Biochemist: The target is a Streptomyces caspase family protein: MSVLPDPGASRAVLIGTSRYDHLEQLPAVSNNLTALADLLIGPLSLRMSTPHVTVVENPPDPATVMDPLRQAAAEATDTLIVYYAGHGLIDLHDALTLALPHTQPG

The starting nanobody, numbered sequentially, is: EVQLVESGGGLVQAGGSLRLSCAASGSSFSRVVSRWYRQAPGKQRELVASISYSGGIEYVDSVKGRFTISRDNAENTLYLQMNSLKPEDTAVYYCWDLLLGGQLPEYWGQGTQVTVSS

A model of the two together, with the target as the first chain:
């Protein structure tokens, strides 16, 4: 009996930010995204079809992230996979925020 | 834009070998999955072999032990070594790449003919 997500009823959004105006660059993020996409789509994987996996690289603003997330959440009936690779920052309320290319520290 | 060009096809006697190449050109890209497909006249295109970013490999049962897929990332080239060829391997062979990107773009080559005679 399989405990893996159903590839037809599941959706994935893979988000990565490697280039920043005000934070240290993270050039290896592309490798993280490629490896995870492989685990979802590749030959020894969950076998998800490509329209069910969305990759968001270096999103310029929150809407570029939130729009595919909203769509994937509406379509997923089994599992929604969300992945982020990039900087995380602690804000003034000790909450973790995920940095985008234009994010300023503070 | 990425362009894929296959080469190495031809006419070979049963029991022989061929090595197909698929050269990729264009912008810098990260390959998630690369595959070889084939299509015999009047039939649907079928998967032959896959190789992924992490080195995962899969073959259709009819070619296991005879065909080997590999990739040379320095030369941006996908290969298919075909040994012990049979007449039923006769087909147009296509390479296919899935690249990292927003819509996970896929690219097809134009195909190379492989003909295996008795």
């Amino acid at each position: 009996m399989s405990v893996l997500p159903d590839p037809g009823a599941s959706r994935a959004v893979l988000i990565g930010t490697s280039r920043y105006d005000h934070l240290e660059q993270l050039p290896a993020v592309s490798n993280n995204l490629t490896a995870l996409a492989d685990l979802l789509i590749g030959p020894l994987s969950l076998r998800m079809s490509t329209p069910h996996v969305t990759v968001v690289e270096n999103p310029p603003d929150p809407a570029t992230v939130m729009d595919p997330l909203r769509q994937a959440a509406a379509e997923a009936t089994d599992t929604l996979i969300v992945y982020y690779a990039g900087h995380g920052l602690i804000d003034l309320h000790d909450a973790l925020t995920l940095a985008l290319p234009h994010t300023q520290p503070g | 834009e990425v362009q894929l060009v296959e080469s190495g096809g031809g006419l070979v006697q049963a029991g022989g070998s061929l090595r197909l190449s698929c050269a990729a050109s264009g912008s810098s890209f990260s390959r998630v999955v690369s595959r070889w497909y084939r299509q015999a006249p009047g039939k649907q295109r079928e998967l032959v072999a896959s190789i992924s970013y992490s080195g995962g490999i899969e073959y259709v049962d009819s070619v296991k032990g005879r065909f080997t897929i590999s990739r040379d990332n320095a030369e941006n080239t996908l290969y298919l070594q075909m040994n012990s060829l049979k007449p039923e391997d006769t087909a147009v062979y296509y390479c296919w790449d899935l690249l990292l990107g927003g819509q996970l773009p896929e690219y097809w080559g134009q195909g190379t003919q492989v003909t295996v005679s008795s």

All structures and binding outcomes here are computed, not measured.

In the first trial, would you expect Y53G to help? This CDR2 tyrosine rests against target T34, A35 and D38.

Structural biologist: No, it should severely hinder engagement. No reliable pose emerges, probably because glycine leaves that helix face uncovered.

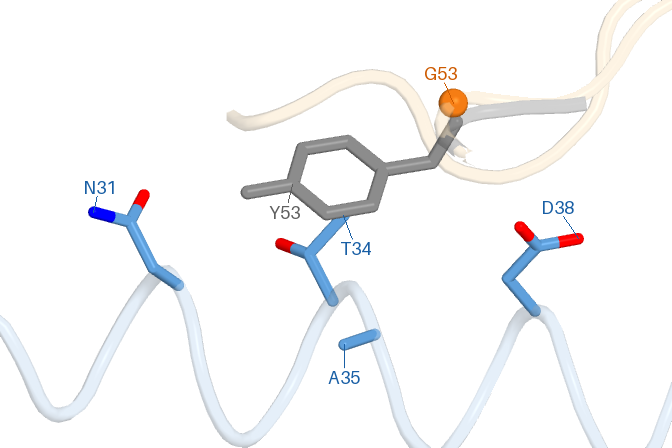
Y53G beside target N31, T34, A35 and D38, with the old side chain gray, the new orange and target residues blue. The close-ups each come from a single predicted structure, whose polar contacts are dashed; the text follows the consensus of the predictions, so the two can differ.

Biochemist: Binder E58 touches target P43 and forms a salt bridge with R47, while G102 hydrogen-bonds to target V55, backbone to backbone. Would E58G+G102A leave binding unaffected?

Structural biologist: No, predicted binding drops sharply, with no dependable pose. Losing the glutamate or crowding the backbone pairing could each be responsible.

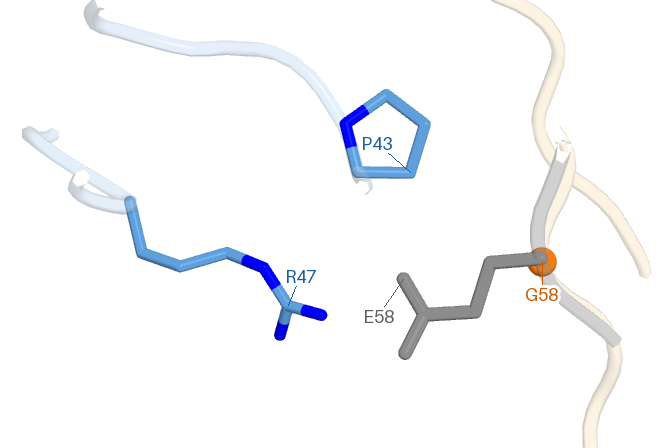
E58G near target P43 and R47.

Biochemist: How does S30K+V33I compare with the start? In CDR1, S30 grazes target S30 and T34, and V33 grazes G42 and P43.

Structural biologist: It probably outperforms it, and becomes the template. Lysine hydrogen-bonds to target S30 and N31 and lies against T34, while isoleucine settles against I41 and G42. Longer side chains seem to close gaps, though neither gets sole credit.

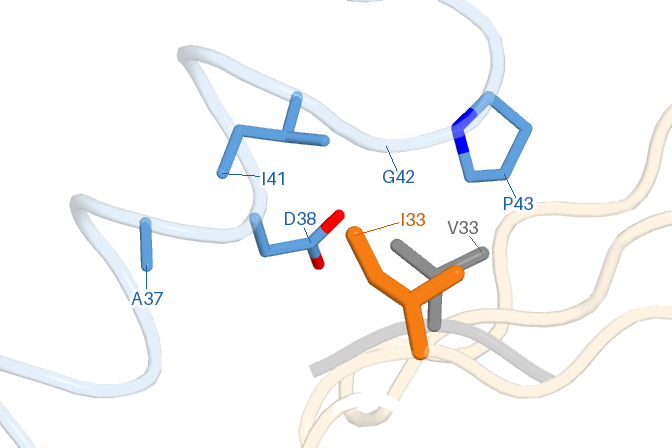
V33I among target A37, D38, I41, G42 and P43.

Biochemist: Should I33A+E58D help? It shortens the residues meeting target I41 and G42, and P43 and R47.

Structural biologist: No, it should hinder engagement badly, and no convincing pose remains. Aspartate keeps the charge, so lost reach at either position is a plausible cause.

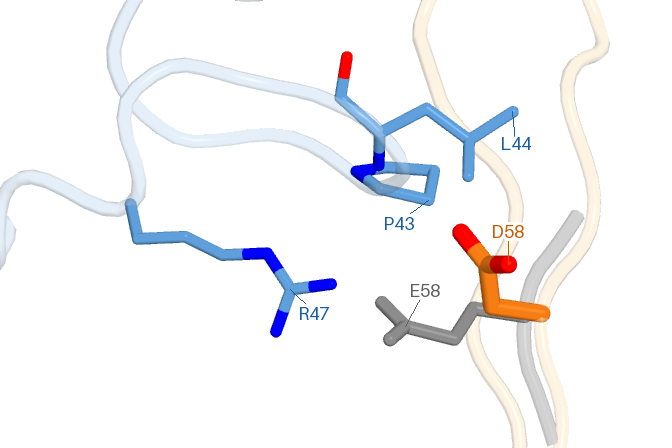
E58D, laid onto the template's pose, near target P43, L44 and R47.

Biochemist: E106 in CDR3 hydrogen-bonds to target T50. Is it true that E106T leaves binding unaffected?

Structural biologist: No, predicted binding drops. Threonine, probably too short, makes no lasting contact, and binder R35 and W96 also lose their hold on the target.

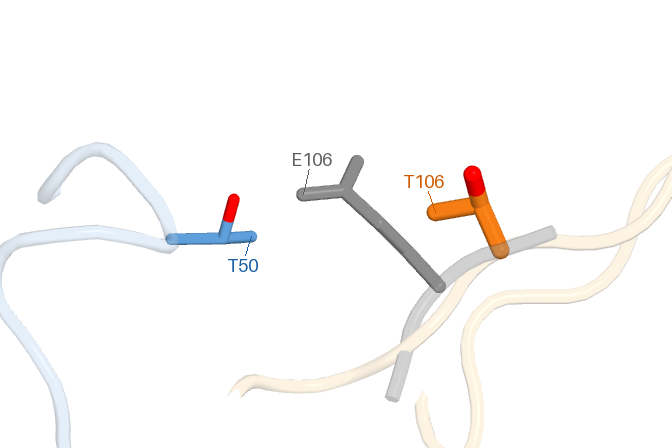
E106T near target T50.

Biochemist: Evaluate K30M+E58Q. The lysine bonds to target S30 and N31, and the glutamate pairs with R47.

Structural biologist: It probably matches the template, which stays. Methionine lies against target N31 and T34, and glutamine still touches P43. The hydrogen bonds and salt bridge go, so length may matter more than charge, although new CDR2 contacts with target D38 could compensate.

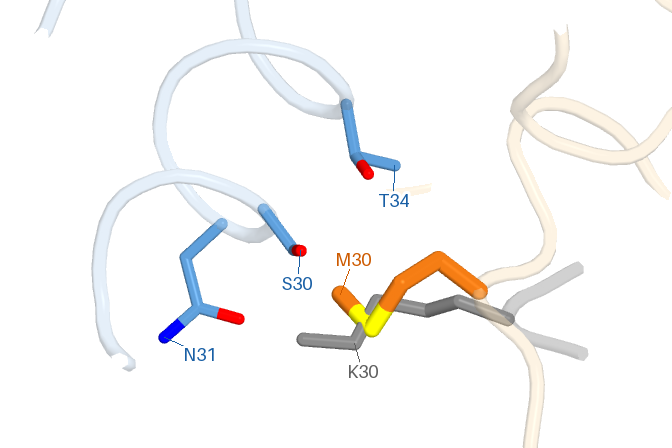
K30M beside target S30, N31 and T34.

Biochemist: Binder S50 only brushes target P43, and Q103 brushes V55. Would you expect S50I+Q103I to help?

Structural biologist: No, it should greatly hinder engagement. No trustworthy pose forms, and such faint original contacts don't explain why.

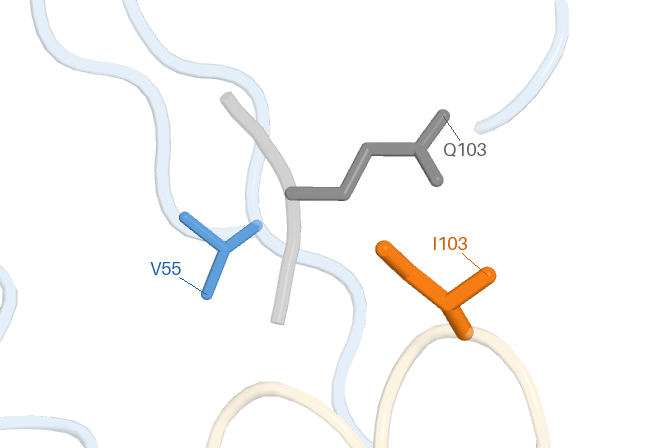
Q103I, laid onto the template's pose, near target V55.

Biochemist: Binder I33 sits against target I41 and G42, and R35 bonds to the I41 backbone. Would I33H+R35D leave binding unchanged?

Structural biologist: No, it is expected to fall. The pose shifts, with histidine against target I41 and T50 and aspartate bonded to T50. Binder S52 loses target D38 and P43, which may outweigh those gains.

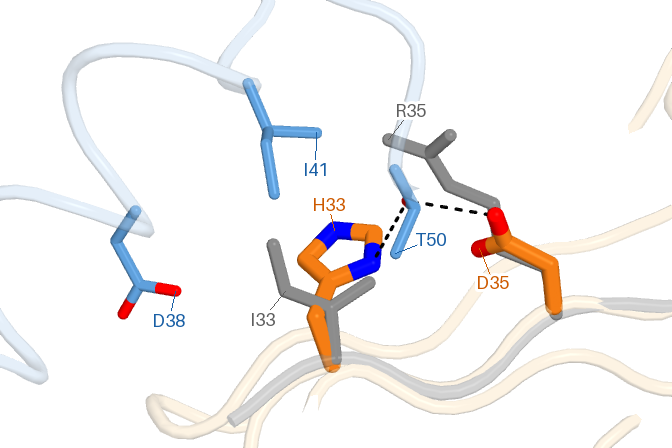
I33H+R35D near target D38, I41 and T50, with the old binder laid onto the new pose.

Biochemist: How does L104I compare with the template? This CDR3 leucine contacts target A37 and V55.

Structural biologist: It probably underperforms by a wide margin, giving no reliable pose. Branching nearer the backbone may fit poorly in these surroundings.

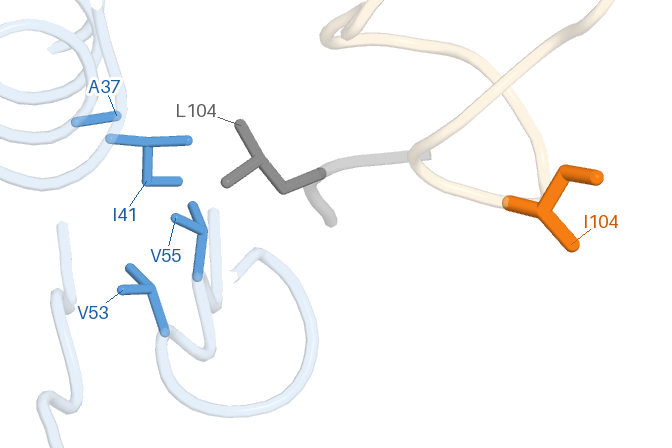
L104I, laid onto the template's pose, among target A37, I41, V53 and V55.

Biochemist: Would W96S+L104I help, pairing that replacement with removal of a tryptophan that leans on target T50?

Structural biologist: No, predicted engagement seems unaffected, and the template stays. Serine makes no steady contact, but isoleucine now nestles against target I41, T50, V53 and V55. Since L104I alone fares so poorly, removing the tryptophan may give it room.

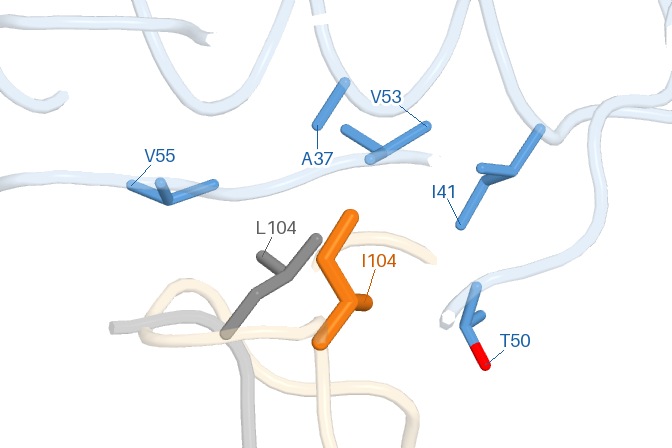
L104I among target A37, I41, T50, V53 and V55.

Biochemist: Binder S52 hydrogen-bonds to target D38 and touches P43, while G101 skims E57. Is binding indifferent to S52L+G101R?

Structural biologist: No, predicted binding falls steeply, without a credible pose. Leucine is bulkier and cannot supply serine's hydrogen bond, though arginine may contribute too.

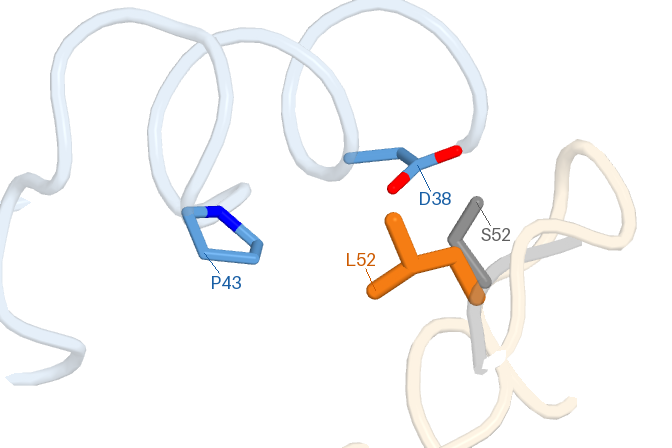
S52L near target D38 and P43.

Biochemist: Evaluate S54N, at a CDR2 serine that hydrogen-bonds to target D38.

Structural biologist: It probably outperforms the template, and replaces it. Asparagine keeps that bond, adds bonds to the backbone of target A35 and through its own backbone to D38, and rests against both. Binder Y53 also grips D38 more closely. The larger amide apparently covers the helix better.

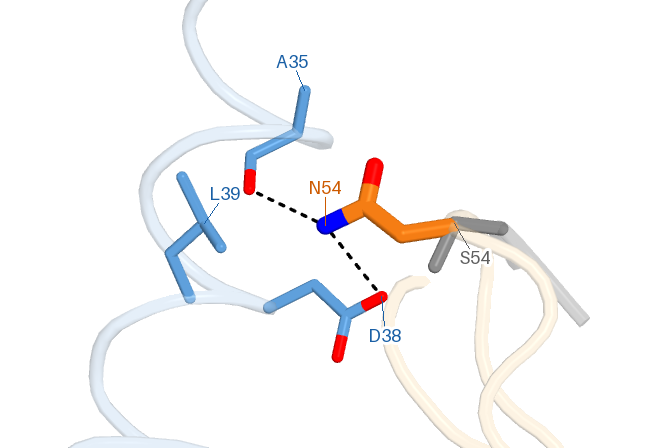
S54N beside target A35, D38 and L39.

Biochemist: Binder R35 now hardly reaches target I41. Should R35K help?

Structural biologist: No, engagement looks unchanged in the prediction, so R35 stays. Lysine finds no stable contact, and there was probably little to lose.

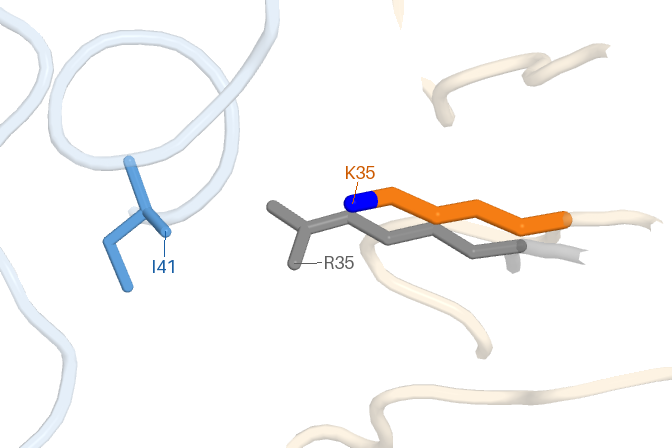
R35K near target I41.

Biochemist: Binder R31 grazes target T34, and I57 grazes P43. Would R31E+I57F leave binding unaffected?

Structural biologist: No, predicted binding drops heavily, with no dependable pose. The contacts don't explain it, though an added negative charge may suit this acidic target poorly.

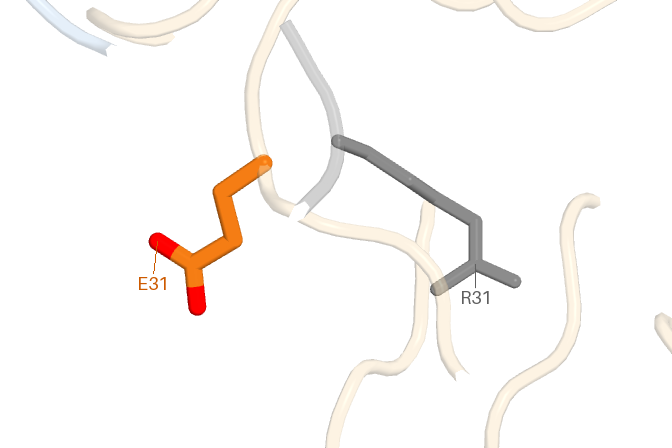
R31E laid onto the template's pose, with no target residue close enough to draw.

Biochemist: How does N54R+G101K compare? The asparagine bonds to target A35 and D38, and the glycine skims E57.

Structural biologist: It probably outperforms the template, and is carried forward. Arginine gives up the side-chain hydrogen bonds but keeps the backbone bond to target D38, and stretches along A35, D38 and L39. Lysine scarcely touches target E57, though binder L100 gains contact there. Broader coverage or positive charge near acidic residues could explain it, but the replacements aren't separated.

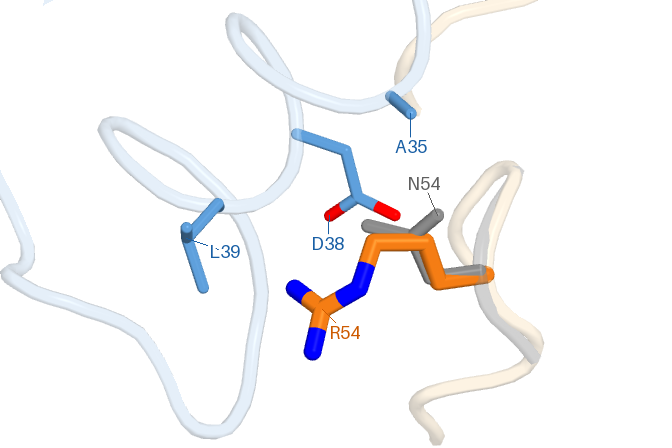
N54R beside target A35, D38 and L39.

Biochemist: Would you expect I33T+E58G to help? Isoleucine still meets target I41 and G42, and glutamate P43 and R47.

Structural biologist: No, it should hinder engagement considerably. Threonine only brushes target D38, glycine holds nothing, and binder R54 loses packing against D38 and L39. Shrinking both residues probably loosens the hold around the helix's end.

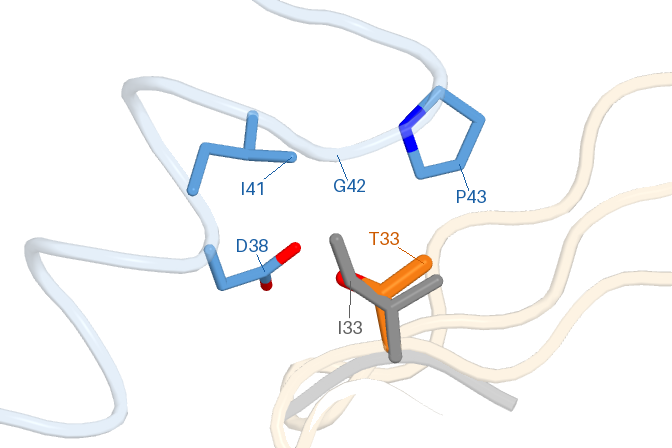
I33T among target D38, I41, G42 and P43.

Biochemist: Binder R31 and S50 lightly touch target T34 and P43, respectively. Is it true that R31S+S50N leaves binding unaffected?

Structural biologist: No, predicted binding drops sharply. Neither new residue keeps a steady contact, and binder L100 loses its packing on target E57. Those small losses don't account for so large a fall.

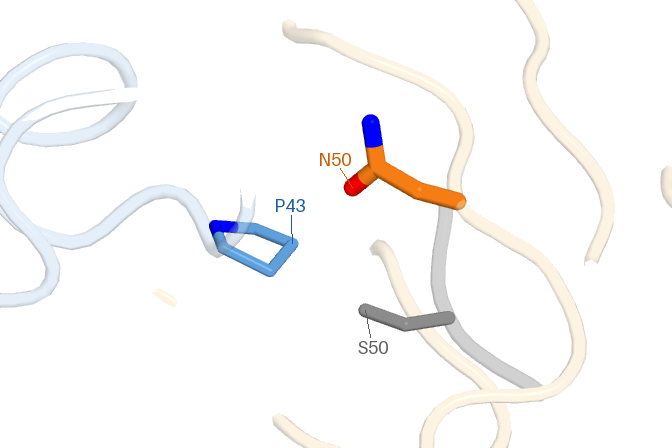
S50N near target P43.

Biochemist: Which design is best overall, and what does this target want?

Structural biologist: The best carries S30K+V33I+S54R+G101K: EVQLVESGGGLVQAGGSLRLSCAASGSSFKRVISRWYRQAPGKQRELVASISYRGGIEYVDSVKGRFTISRDNAENTLYLQMNSLKPEDTAVYYCWDLLLKGQLPEYWGQGTQVTVSS

It is predicted to bind far better than the start, with moderate confidence in its interface.

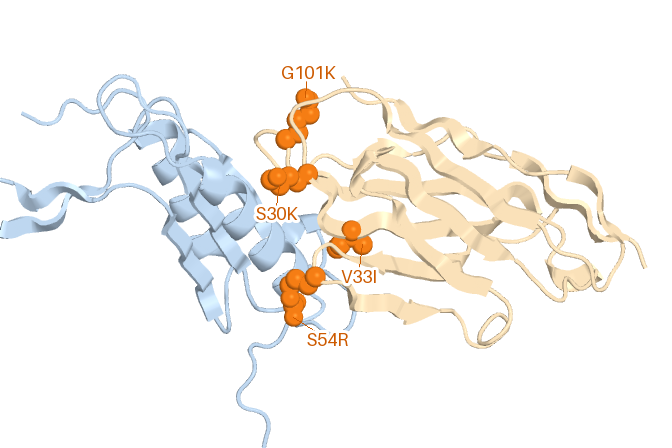
The final complex, target pale blue and binder pale orange, with side chains that differ from the start as orange spheres.

Structural biologist: The predictions favor covering the target helix around T34, A35 and D38 with a long side chain at binder position 30, tyrosine at 53, and arginine or asparagine at 54, while a small serine at 52 bonds to D38. Beyond the helix, they favor isoleucine at 33 against target I41 and G42, and glutamate, or possibly glutamine, at 58 against P43. In CDR3, the favored design has leucines at 98, 100 and 104 on the hydrophobic surface around target L33, I41 and V55, with G102 pairing its backbone with target E57.

They disfavor stripping Y53, shortening E106, and L104I while W96 remains. Variants that shrink 33 or 58, enlarge 50 or 52, or replace R31 also fare poorly, but always alongside another replacement, so those warnings are less certain.